# Side-chain substitutions in a nanobody designed against 3-hydroxyacyl-CoA dehydrogenase

The target was a Microbacteriaceae 3-hydroxyacyl-CoA dehydrogenase, or possibly one domain of it. Its site comprised a largely hydrophobic sheet bordered by charged residues, the sheet's exposed edge strand and an adjacent helix.

Target sequence: MVPHFESAQPAEPFHDHVPFDRDDFFGPQPAGRAELPDPMPVLRNLAHCVVEALAGARELEQLARWVTDDVYRGLEKRVALAARARRVRGARPQRPVFAIGTIRASEPADGVVEAVVLVHQRPRTRAIVIRLEGFDARWRASVLGVL

Starting nanobody (VHH) sequence: EVQLVESGGGVVQPGGSLRLSCAASGFTISSYGMYWYRQAAGIERELIASIILSILTEYVDSVKGRFTISRDNSENTMYLQMNSLRAEDTGLYYCARNRGGFVFINFNIPPPDVYWGQGTLVTVSS

Structure prediction before any mutation:
């Protein structure tokens, strides 16, 4: 009959199947600021990579570990729209010319950084807004805005 | 469940003021981009103001200096203070929150994926 488990490997009858959701218990955990690295390089690199991805000069998958799934899905849609617009006007992806400018950041809560990253891309300056949250001892962008 | 409820609309004379409120539930407003849109009759909704996280506010040129977006995180409520109202400010005013973690702001592009409120009517008439 079934094993019970057969029996196979005897286990305590009631022990192992504690009724709780293991993914909730062992899923990613928020991390405090003391466990996290300097956010400034992360902010600068994310802004740089996002500008390149929107221009078609960087594969978006390279950002996947630095952003939440919600941010990644939104970037995916925007990158696709930008690519379509380039095709309509007969343009090809080109490495964009820009410089990362001033970064204004604050820590509204432990393990949270909110920042505006200026991007100087002639003829204008744009802003990229980033919320970083600590998960498993590293920063991930939970909100990313391009203005 | 995300809910956004606007209030504070009404009839006001040109040069008058109104303060709109957007009460949010089901999320913490400080963790998202929040927006005010307006819609005049027969026109697409236009973005007029945004407050993104705790750090950035933006306004369409036609309301700069007259409208102020703000929020009270303890009441989970966003506001739009509208001063020096003009007849062209008449319309249905909506609050909105970005639906995902990505936000793209351009006052000349159709609204992104957002959760919408029901709207509150502002009429500016002499």
């Amino acid at each position: 009959m079934v094993p019970h488990f057969e029996s196979a490997q005897p286990a305590e009858p009631f022990h192992d199947h504690v009724p709780f959701d293991r993914d909730d218990f062992f899923g990613p955990q928020p991390a405090g600021r003391a466990e996290l690295p300097d956010p400034m390089p992360v902010l600068r690199n994310l802004a740089h990579c996002v500008v390149e991805a929107l221009a078609g000069a960087r594969e978006l998958e390279q950002l996947a570990r630095w952003v939440t799934d919600d941010v990644y899905r939104g970037l995916e849609k925007r990158v696709a729209l930008a690519a379509r617009a380039r095709r309509v006007r007969g343009a090809r992806p080109q490495r964009p010319v820009f410089a990362i400018g001033t970064i204004r950041a604050s820590e509204p809560a432990d393990g949270v950084v909110e920042a505006v990253v200026l991007v100087h891309q002639r003829p204008r300056t744009r802003a990229i807004v980033i919320r970083l949250e600590g998960f498993d001892a590293r920063w991930r962008a939970s909100v990313l805005g391009v203005l | 469940e995300v809910q956004l409820v606007e209030s504070g609309g009404g009839v006001v004379q040109p040069g008058g003021s109104l303060r709109l409120s957007c009460a949010a539930s089901g999320f913490t407003i400080s963790s998202y981009g929040m927006y005010w849109y307006r819609q005049a009759a027969g026109i697409e909704r236009e973005l007029i103001a945004s407050i993104i996280l705790s750090i950035l506010t933006e306004y369409v040129d036609s309301v700069k200096g007259r409208f102020t977006i703000s929020r009270d995180n303890s009441e989970n409520t966003m506001y739009l203070q509208m001063n020096s109202l003009r007849a062209e400010d008449t319309g249905l005013y909506y609050c909105a929150r970005n639906r995902g973690g990505f936000v793209f702001i351009n006052f000349n592009i159709p609204p992104p994926d957002v959760y919408w409120g029901q709207g509150t009517l502002v009429t500016v008439s002499s």

Nothing was measured in a laboratory: every structure and every effect came from computational prediction. Residues are numbered sequentially along each chain, not by an antibody scheme.

In the starting model, the binder's CDR3 loop ran along the edge strand, where Gly101, Val103 and Ile105 formed backbone hydrogen bonds with target Leu144 and Val146. Binder Phe102 and Phe104 reached toward the helix, while CDR2 covered the sheet around target Glu114 and Val129. Each candidate was built from, and compared with, the best design so far, called the baseline.

## CDR3 between the helix and the edge strand

Phe102Thr, in CDR3, was predicted to destabilize the complex. The phenylalanine had bridged Gly74, Leu75 and Arg78 of the target helix and Leu144 and Val146 of the edge strand. Threonine reached only the helix, at Val71, Gly74 and Leu75. A short, polar side chain probably could not fill the space between the two elements, and Phe102 was retained.

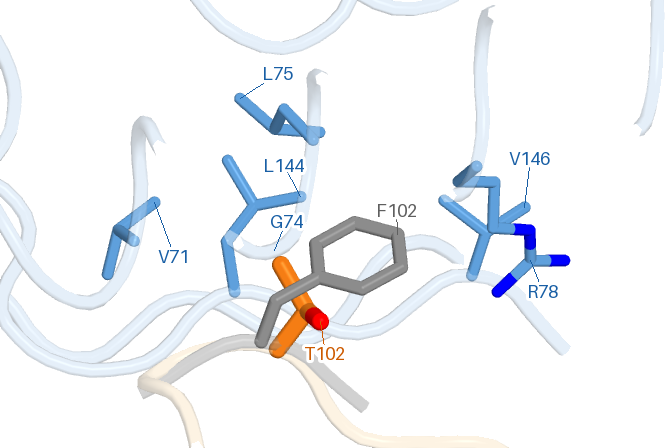
Phe102Thr, with the old side chain in gray, the new one in orange, and target residues including Leu75, Arg78 and Leu144 in blue. Only one of the repeated predictions is pictured each time, with dashes for its possible hydrogen bonds; a bond that most other predictions lack is treated as absent in the text.

Ser31Pro/Glu58His/Gly101Ala/Val103Ser, spanning all three CDRs, was predicted to be helpful and became the baseline. Ala101 kept the backbone bond to target Leu144 and added packing against target Asp70 and Val71. Ser103 gave up valine's contact with target Gly145 but preserved the strand pairing, which runs through main-chain atoms. Pro31 rested on target Arg131, which serine had only grazed, whereas His58 lost a marginal contact with target Leu147, now met by binder Phe107. Alanine and proline may also have stiffened their loops, although no substitution was tested separately.

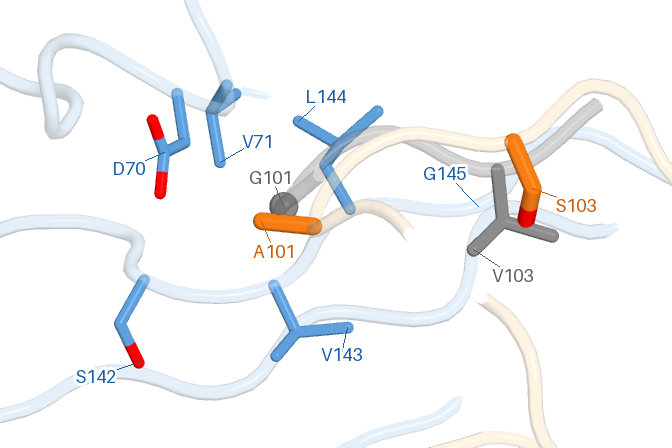
Gly101Ala and Val103Ser beside target Asp70, Val71 and Ser142 through Gly145.

Pro31Ser/Ala101Gly/Asn106Ser was predicted to be strongly harmful and was discarded. The binder could no longer be placed reliably, so its new contacts could not be read. The two reversions removed side chains that had lain against target Arg131, Asp70 and Val71, while Asn106 in CDR3 had lacked a consistent partner. Lost packing and looser loops were both plausible causes.

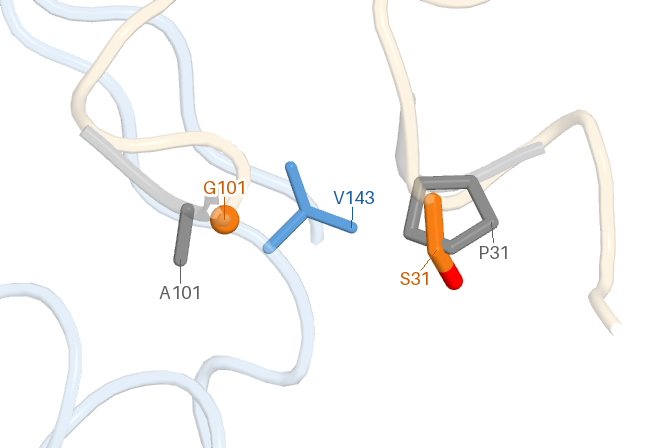
Ala101Gly and Pro31Ser with target Val143, the old binder superimposed on the new pose.

## The sheet face and the loops around it

Tyr32Phe/Ile52Leu/Val114Leu was predicted to stabilize the complex and was carried forward. In CDR1, Tyr32 had made no lasting contact, but phenylalanine settled onto target Val129, Val143 and Gly145. Removing the hydroxyl plausibly suited the ring to this nonpolar patch. In CDR2, Leu52 kept the contact with target Val129 and also reached Leu147, while binder Leu114 in CDR3 remained outside the interface. The set was favored even though binder Ser54 lost its side-chain hydrogen bond to target Glu114.

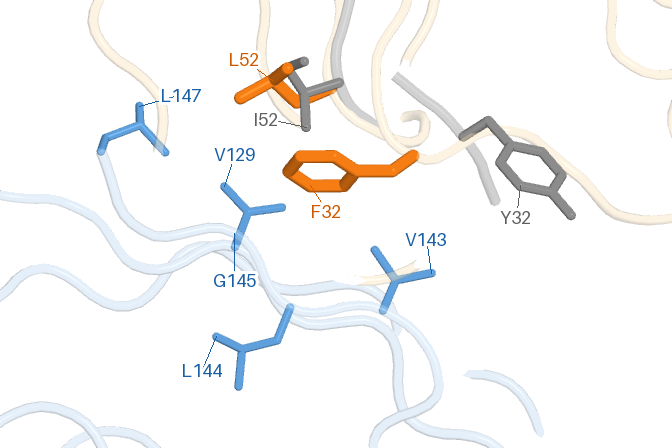
Tyr32Phe and Ile52Leu with target Val129, Val143, Gly145 and Leu147.

Ile29Phe/His58Ile/Asn98Thr/Ile105Val was predicted to be harmless but offered no clear gain, leaving the baseline in place. Binder positions 29 and 98 engaged the target neither before nor after, and Ile58 only brushed target Leu147. The pose shifted, costing the backbone bonds from binder positions 101 and 105 and the contacts of Phe102 with target Leu75 and Arg78. New interactions may have compensated: binder Pro31 met target Arg131, binder Phe104 met target Val129, and the backbone of binder Ile55 bonded to target Arg104.

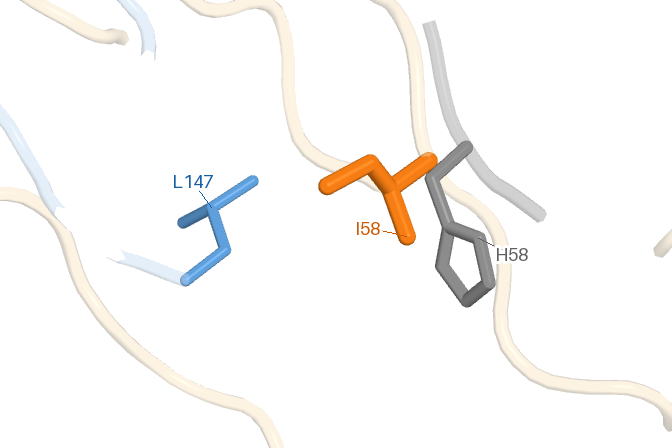
His58Ile beside target Leu147.

The CDR2 candidate Leu53Asn/Ser54Asn/Ile55Tyr was predicted to destabilize the complex severely and was rejected. In the baseline, Leu53 had covered target Glu114, Val129, Arg131 and Val143, Ile55 had covered target Glu114 through Val116, and the Ser54 backbone had bonded to that same glutamate. No dependable pose emerged afterward. A polar amide at 53 and a bulky ring at 55 may have matched this surface poorly, though their effects were not separated from that of Asn54.

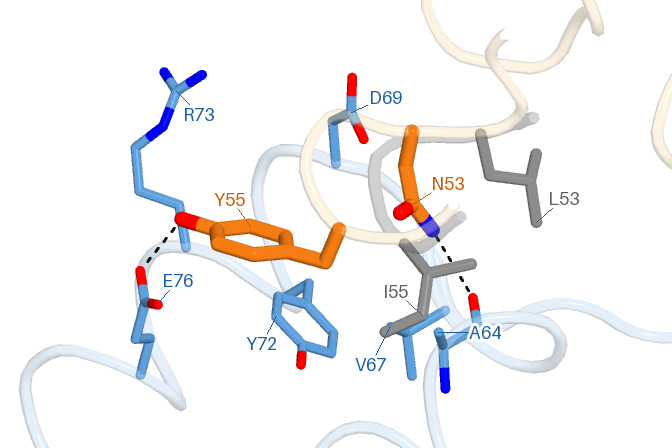
Ile55Tyr and Leu53Asn near target Asp69, Tyr72, Arg73 and Glu76, with the old binder overlaid on the new pose.

Leu56Phe/Ala101Gln/Phe102Leu was predicted to be very harmful, and the baseline stood. Phe56 extended its CDR2 contact from target Val116 to Ala127, Val129 and Leu147, but CDR3 loosened as the binder moved. Gln101 lost the backbone bond to target Leu144, Ser103 lost that to target Val146, and Leu102 left the helix for target Val143. Broader packing on the sheet apparently could not make up for disruption along its edge.

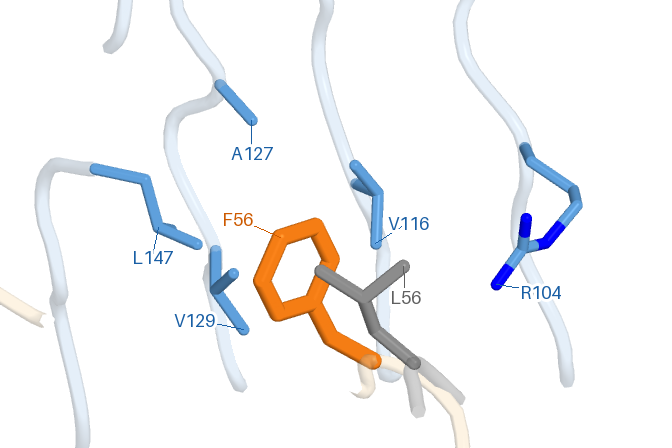
Leu56Phe among target Val116, Ala127, Val129 and Leu147.

Ile109Thr, farther along CDR3, was predicted to be harmful and was not kept. Neither side chain touched the target consistently, and binder Pro31 even gained packing against target Arg131. The contacts did not explain this result.

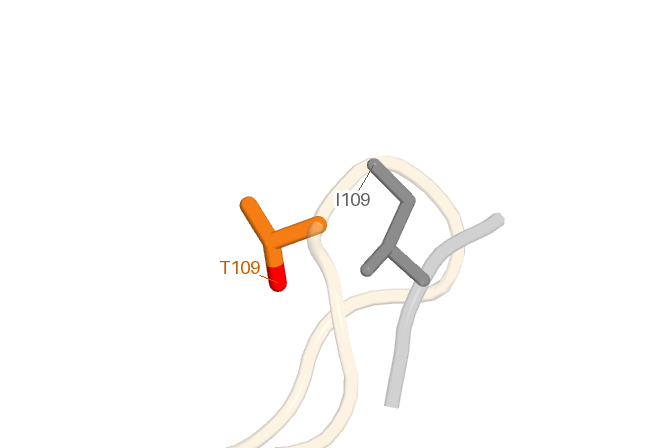
Ile109Thr, with no target residue near enough to be shown.

## The charged rim and the end of the edge strand

Ser30His, in CDR1, was predicted to stabilize the complex and joined the baseline. Serine had found no steady partner, whereas histidine hydrogen-bonded to target Arg131 and lay against both Arg131 and Val143. Because the substitution was made alone, the gain could be assigned to it. An imidazole offers a flat surface and a nitrogen that can accept a hydrogen bond, which probably suited this boundary between charged and nonpolar residues.

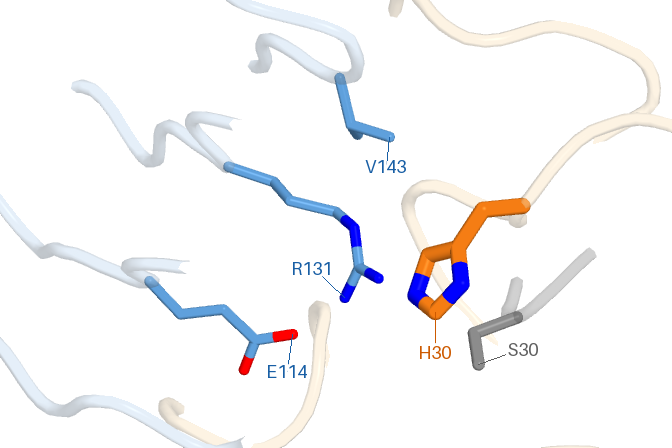
Ser30His with target Glu114, Arg131 and Val143.

In CDR3, Phe104Val/Ile105Val/Phe107Leu was predicted to destabilize the complex greatly and was dropped. Phe104 had rested on target Arg78, Arg126 and Val146, and both Ile105 and Phe107 on target Leu147. With all three side chains smaller, the binder's placement became uncertain. Valine cannot present the broad face that an aromatic ring lays against arginine, which may have contributed.

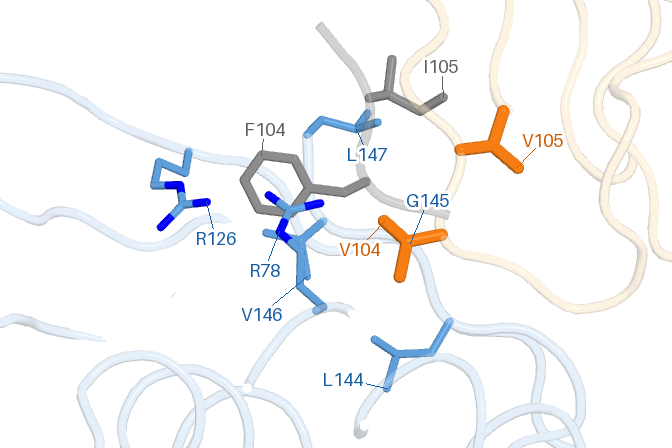
Phe104Val and Ile105Val with target Arg78, Arg126, Val146 and Leu147.

His30Ser/Leu52Ile/Asn106Ser was predicted to be harmful, so the baseline was unchanged. Ser30 lost the interactions with target Arg131 and only skimmed Val143. Ile52 contacted target Val129 in place of Leu147, binder position 106 stayed unengaged, and binder Ser54 recovered its side-chain bond to target Glu114. The decline was consistent with the earlier benefit of His30, although the other substitutions could have shared in it.

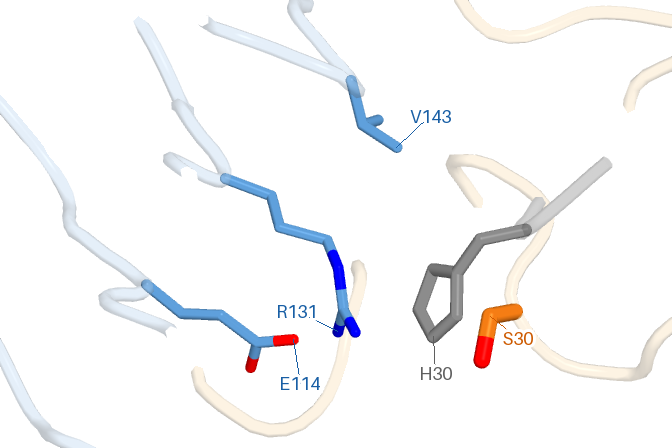
His30Ser with target Glu114, Arg131 and Val143.

Ile29Ser/Ile105Val/Phe107Leu was predicted to be helpful and was adopted. Val105 preserved both the backbone bond to target Val146 and the packing against Leu147. Leu107 lost its hold on target Leu147, and Ser29, like isoleucine, scarcely reached target Asp70. Elsewhere, binder Phe32 gained target Leu147 and Ser54 regained its side-chain bond to target Glu114, while Phe102 lost target Val146. The source of the gain was unclear. However, Ile105Val and Phe107Leu were tolerated here, which implicated Phe104Val in the earlier loss of the pose, provided that Ile29Ser was not compensating for them.

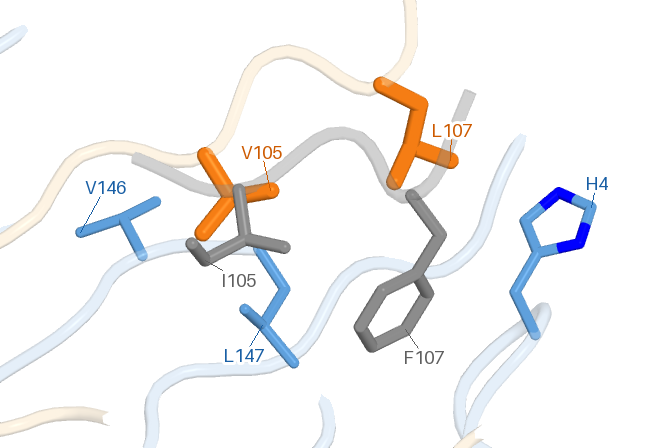
Ile105Val and Phe107Leu with target His4, Val146 and Leu147, the old binder aligned onto the new pose.

## Packing across the helix and sheet

Leu56Trp/Phe102Asn/Val105Phe was predicted to be severely harmful and was set aside. In a shifted pose, Trp56 kept target Val116 but exchanged Phe5 for Leu147, and Phe105 retained the contacts of valine. Asn102 hydrogen-bonded to the backbone of target Val71 and still touched Gly74, but no longer covered Leu75, Arg78 or Leu144. As with threonine, a small polar residue seemed a poor replacement for the ring, although the two enlarged side chains might also have displaced the binder.

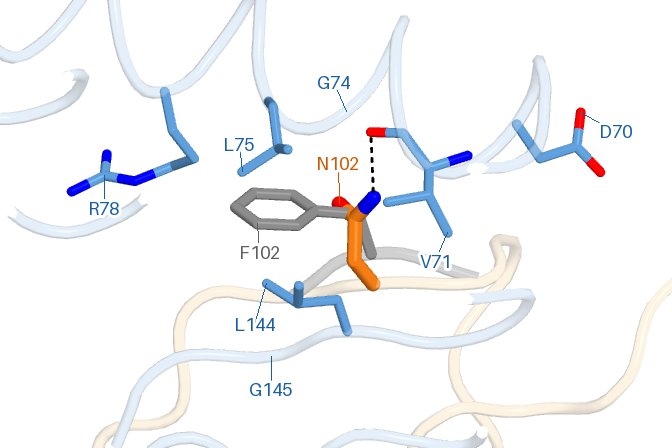
Phe102Asn with target Val71, Gly74, Leu75, Arg78 and Leu144.

Leu56Ile/Ala101Tyr/Ser103Leu was predicted to destabilize the complex and was not retained. Ile56 kept target Val116 but lost Phe5, and Tyr101 leaned on target Asp70 where alanine had met Val143. The backbone bonds from binder positions 101 and 103 survived, yet the pose moved and binder Phe32 parted from target Leu147. Extra bulk along the paired strand may have disturbed the neighboring fit.

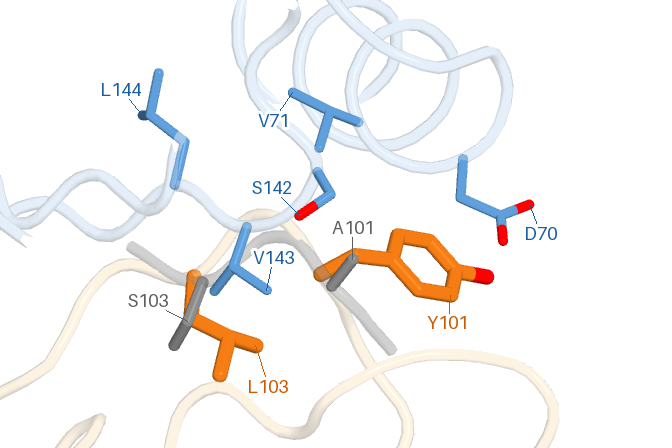
Ala101Tyr and Ser103Leu with target Asp70, Val71, Val143 and Leu144.

Phe32His/Thr57Tyr/Leu107Asn was predicted to be harmful and did not replace the baseline. Phe32 had spanned target Val129, Val143, Gly145 and Leu147, of which histidine kept only Val143. In CDR2, Tyr57 maintained the backbone bond to target Glu6 but lost Ala8, and Asn107 in CDR3 merely grazed target Arg124. Binder His30 and Ala101 also lost their packing against target Val143. Like the original tyrosine, histidine at 32 appeared too polar for this patch.

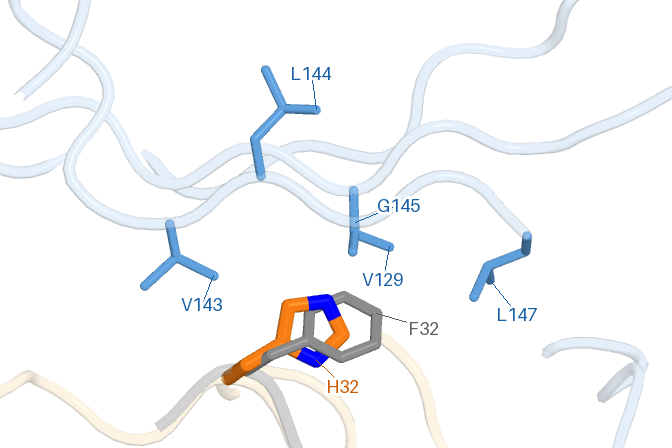
Phe32His with target Val129, Val143, Gly145 and Leu147.

## The whole interface

The best design was the baseline established by Ile29Ser/Ile105Val/Phe107Leu, which also carried Ser30His/Ser31Pro/Tyr32Phe/Ile52Leu/Glu58His/Gly101Ala/Val103Ser/Val114Leu. Its complex was predicted to be far more favorable than the starting one, and its interface was modelled with confidence.

Final nanobody sequence: EVQLVESGGGVVQPGGSLRLSCAASGFTSHPFGMYWYRQAAGIERELIASILLSILTHYVDSVKGRFTISRDNSENTMYLQMNSLRAEDTGLYYCARNRGAFSFVNLNIPPPDLYWGQGTLVTVSS

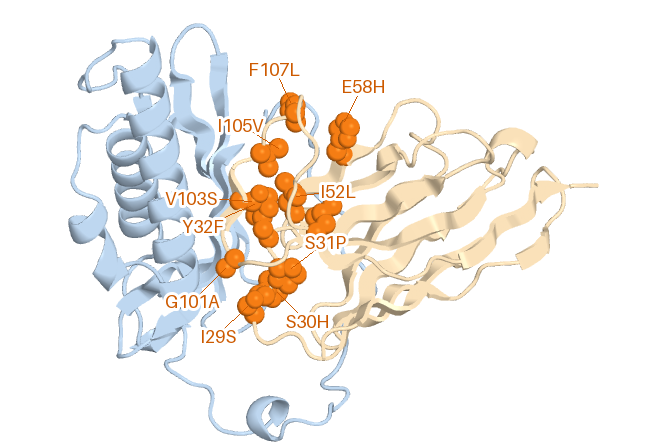
The final complex, with the target in pale blue, the binder in pale orange and side chains that differ from the start as orange spheres.

The predictions favored a binder whose CDR3 paired with target Leu144 and Val146 through the backbone of positions 101, 103 and 105, where compact alanine, serine and valine served well. Between them, phenylalanine was preferred at 102 to bridge helix and strand and, on less direct evidence, at 104 to lie against target Arg78 and Arg126.

On the sheet, they favored a nonpolar ring at binder position 32 and aliphatic side chains at 52, 53, 55 and 56. Polar groups fitted at the rim, with His30 beside target Arg131 and Ser54 bonded to target Glu114. Binder Ile55, Thr57 and His58 also hydrogen-bonded to the backbone of the target's N-terminal segment.

The predictions disfavored smaller or polar residues at binder position 102 and, without an evident reason, threonine at 109. Judging from combined substitutions only, they also argued against bulk at 101, a small residue at 104, added polarity at 32 or 53, and new side-chain contacts gained at the expense of the core packing around the edge strand.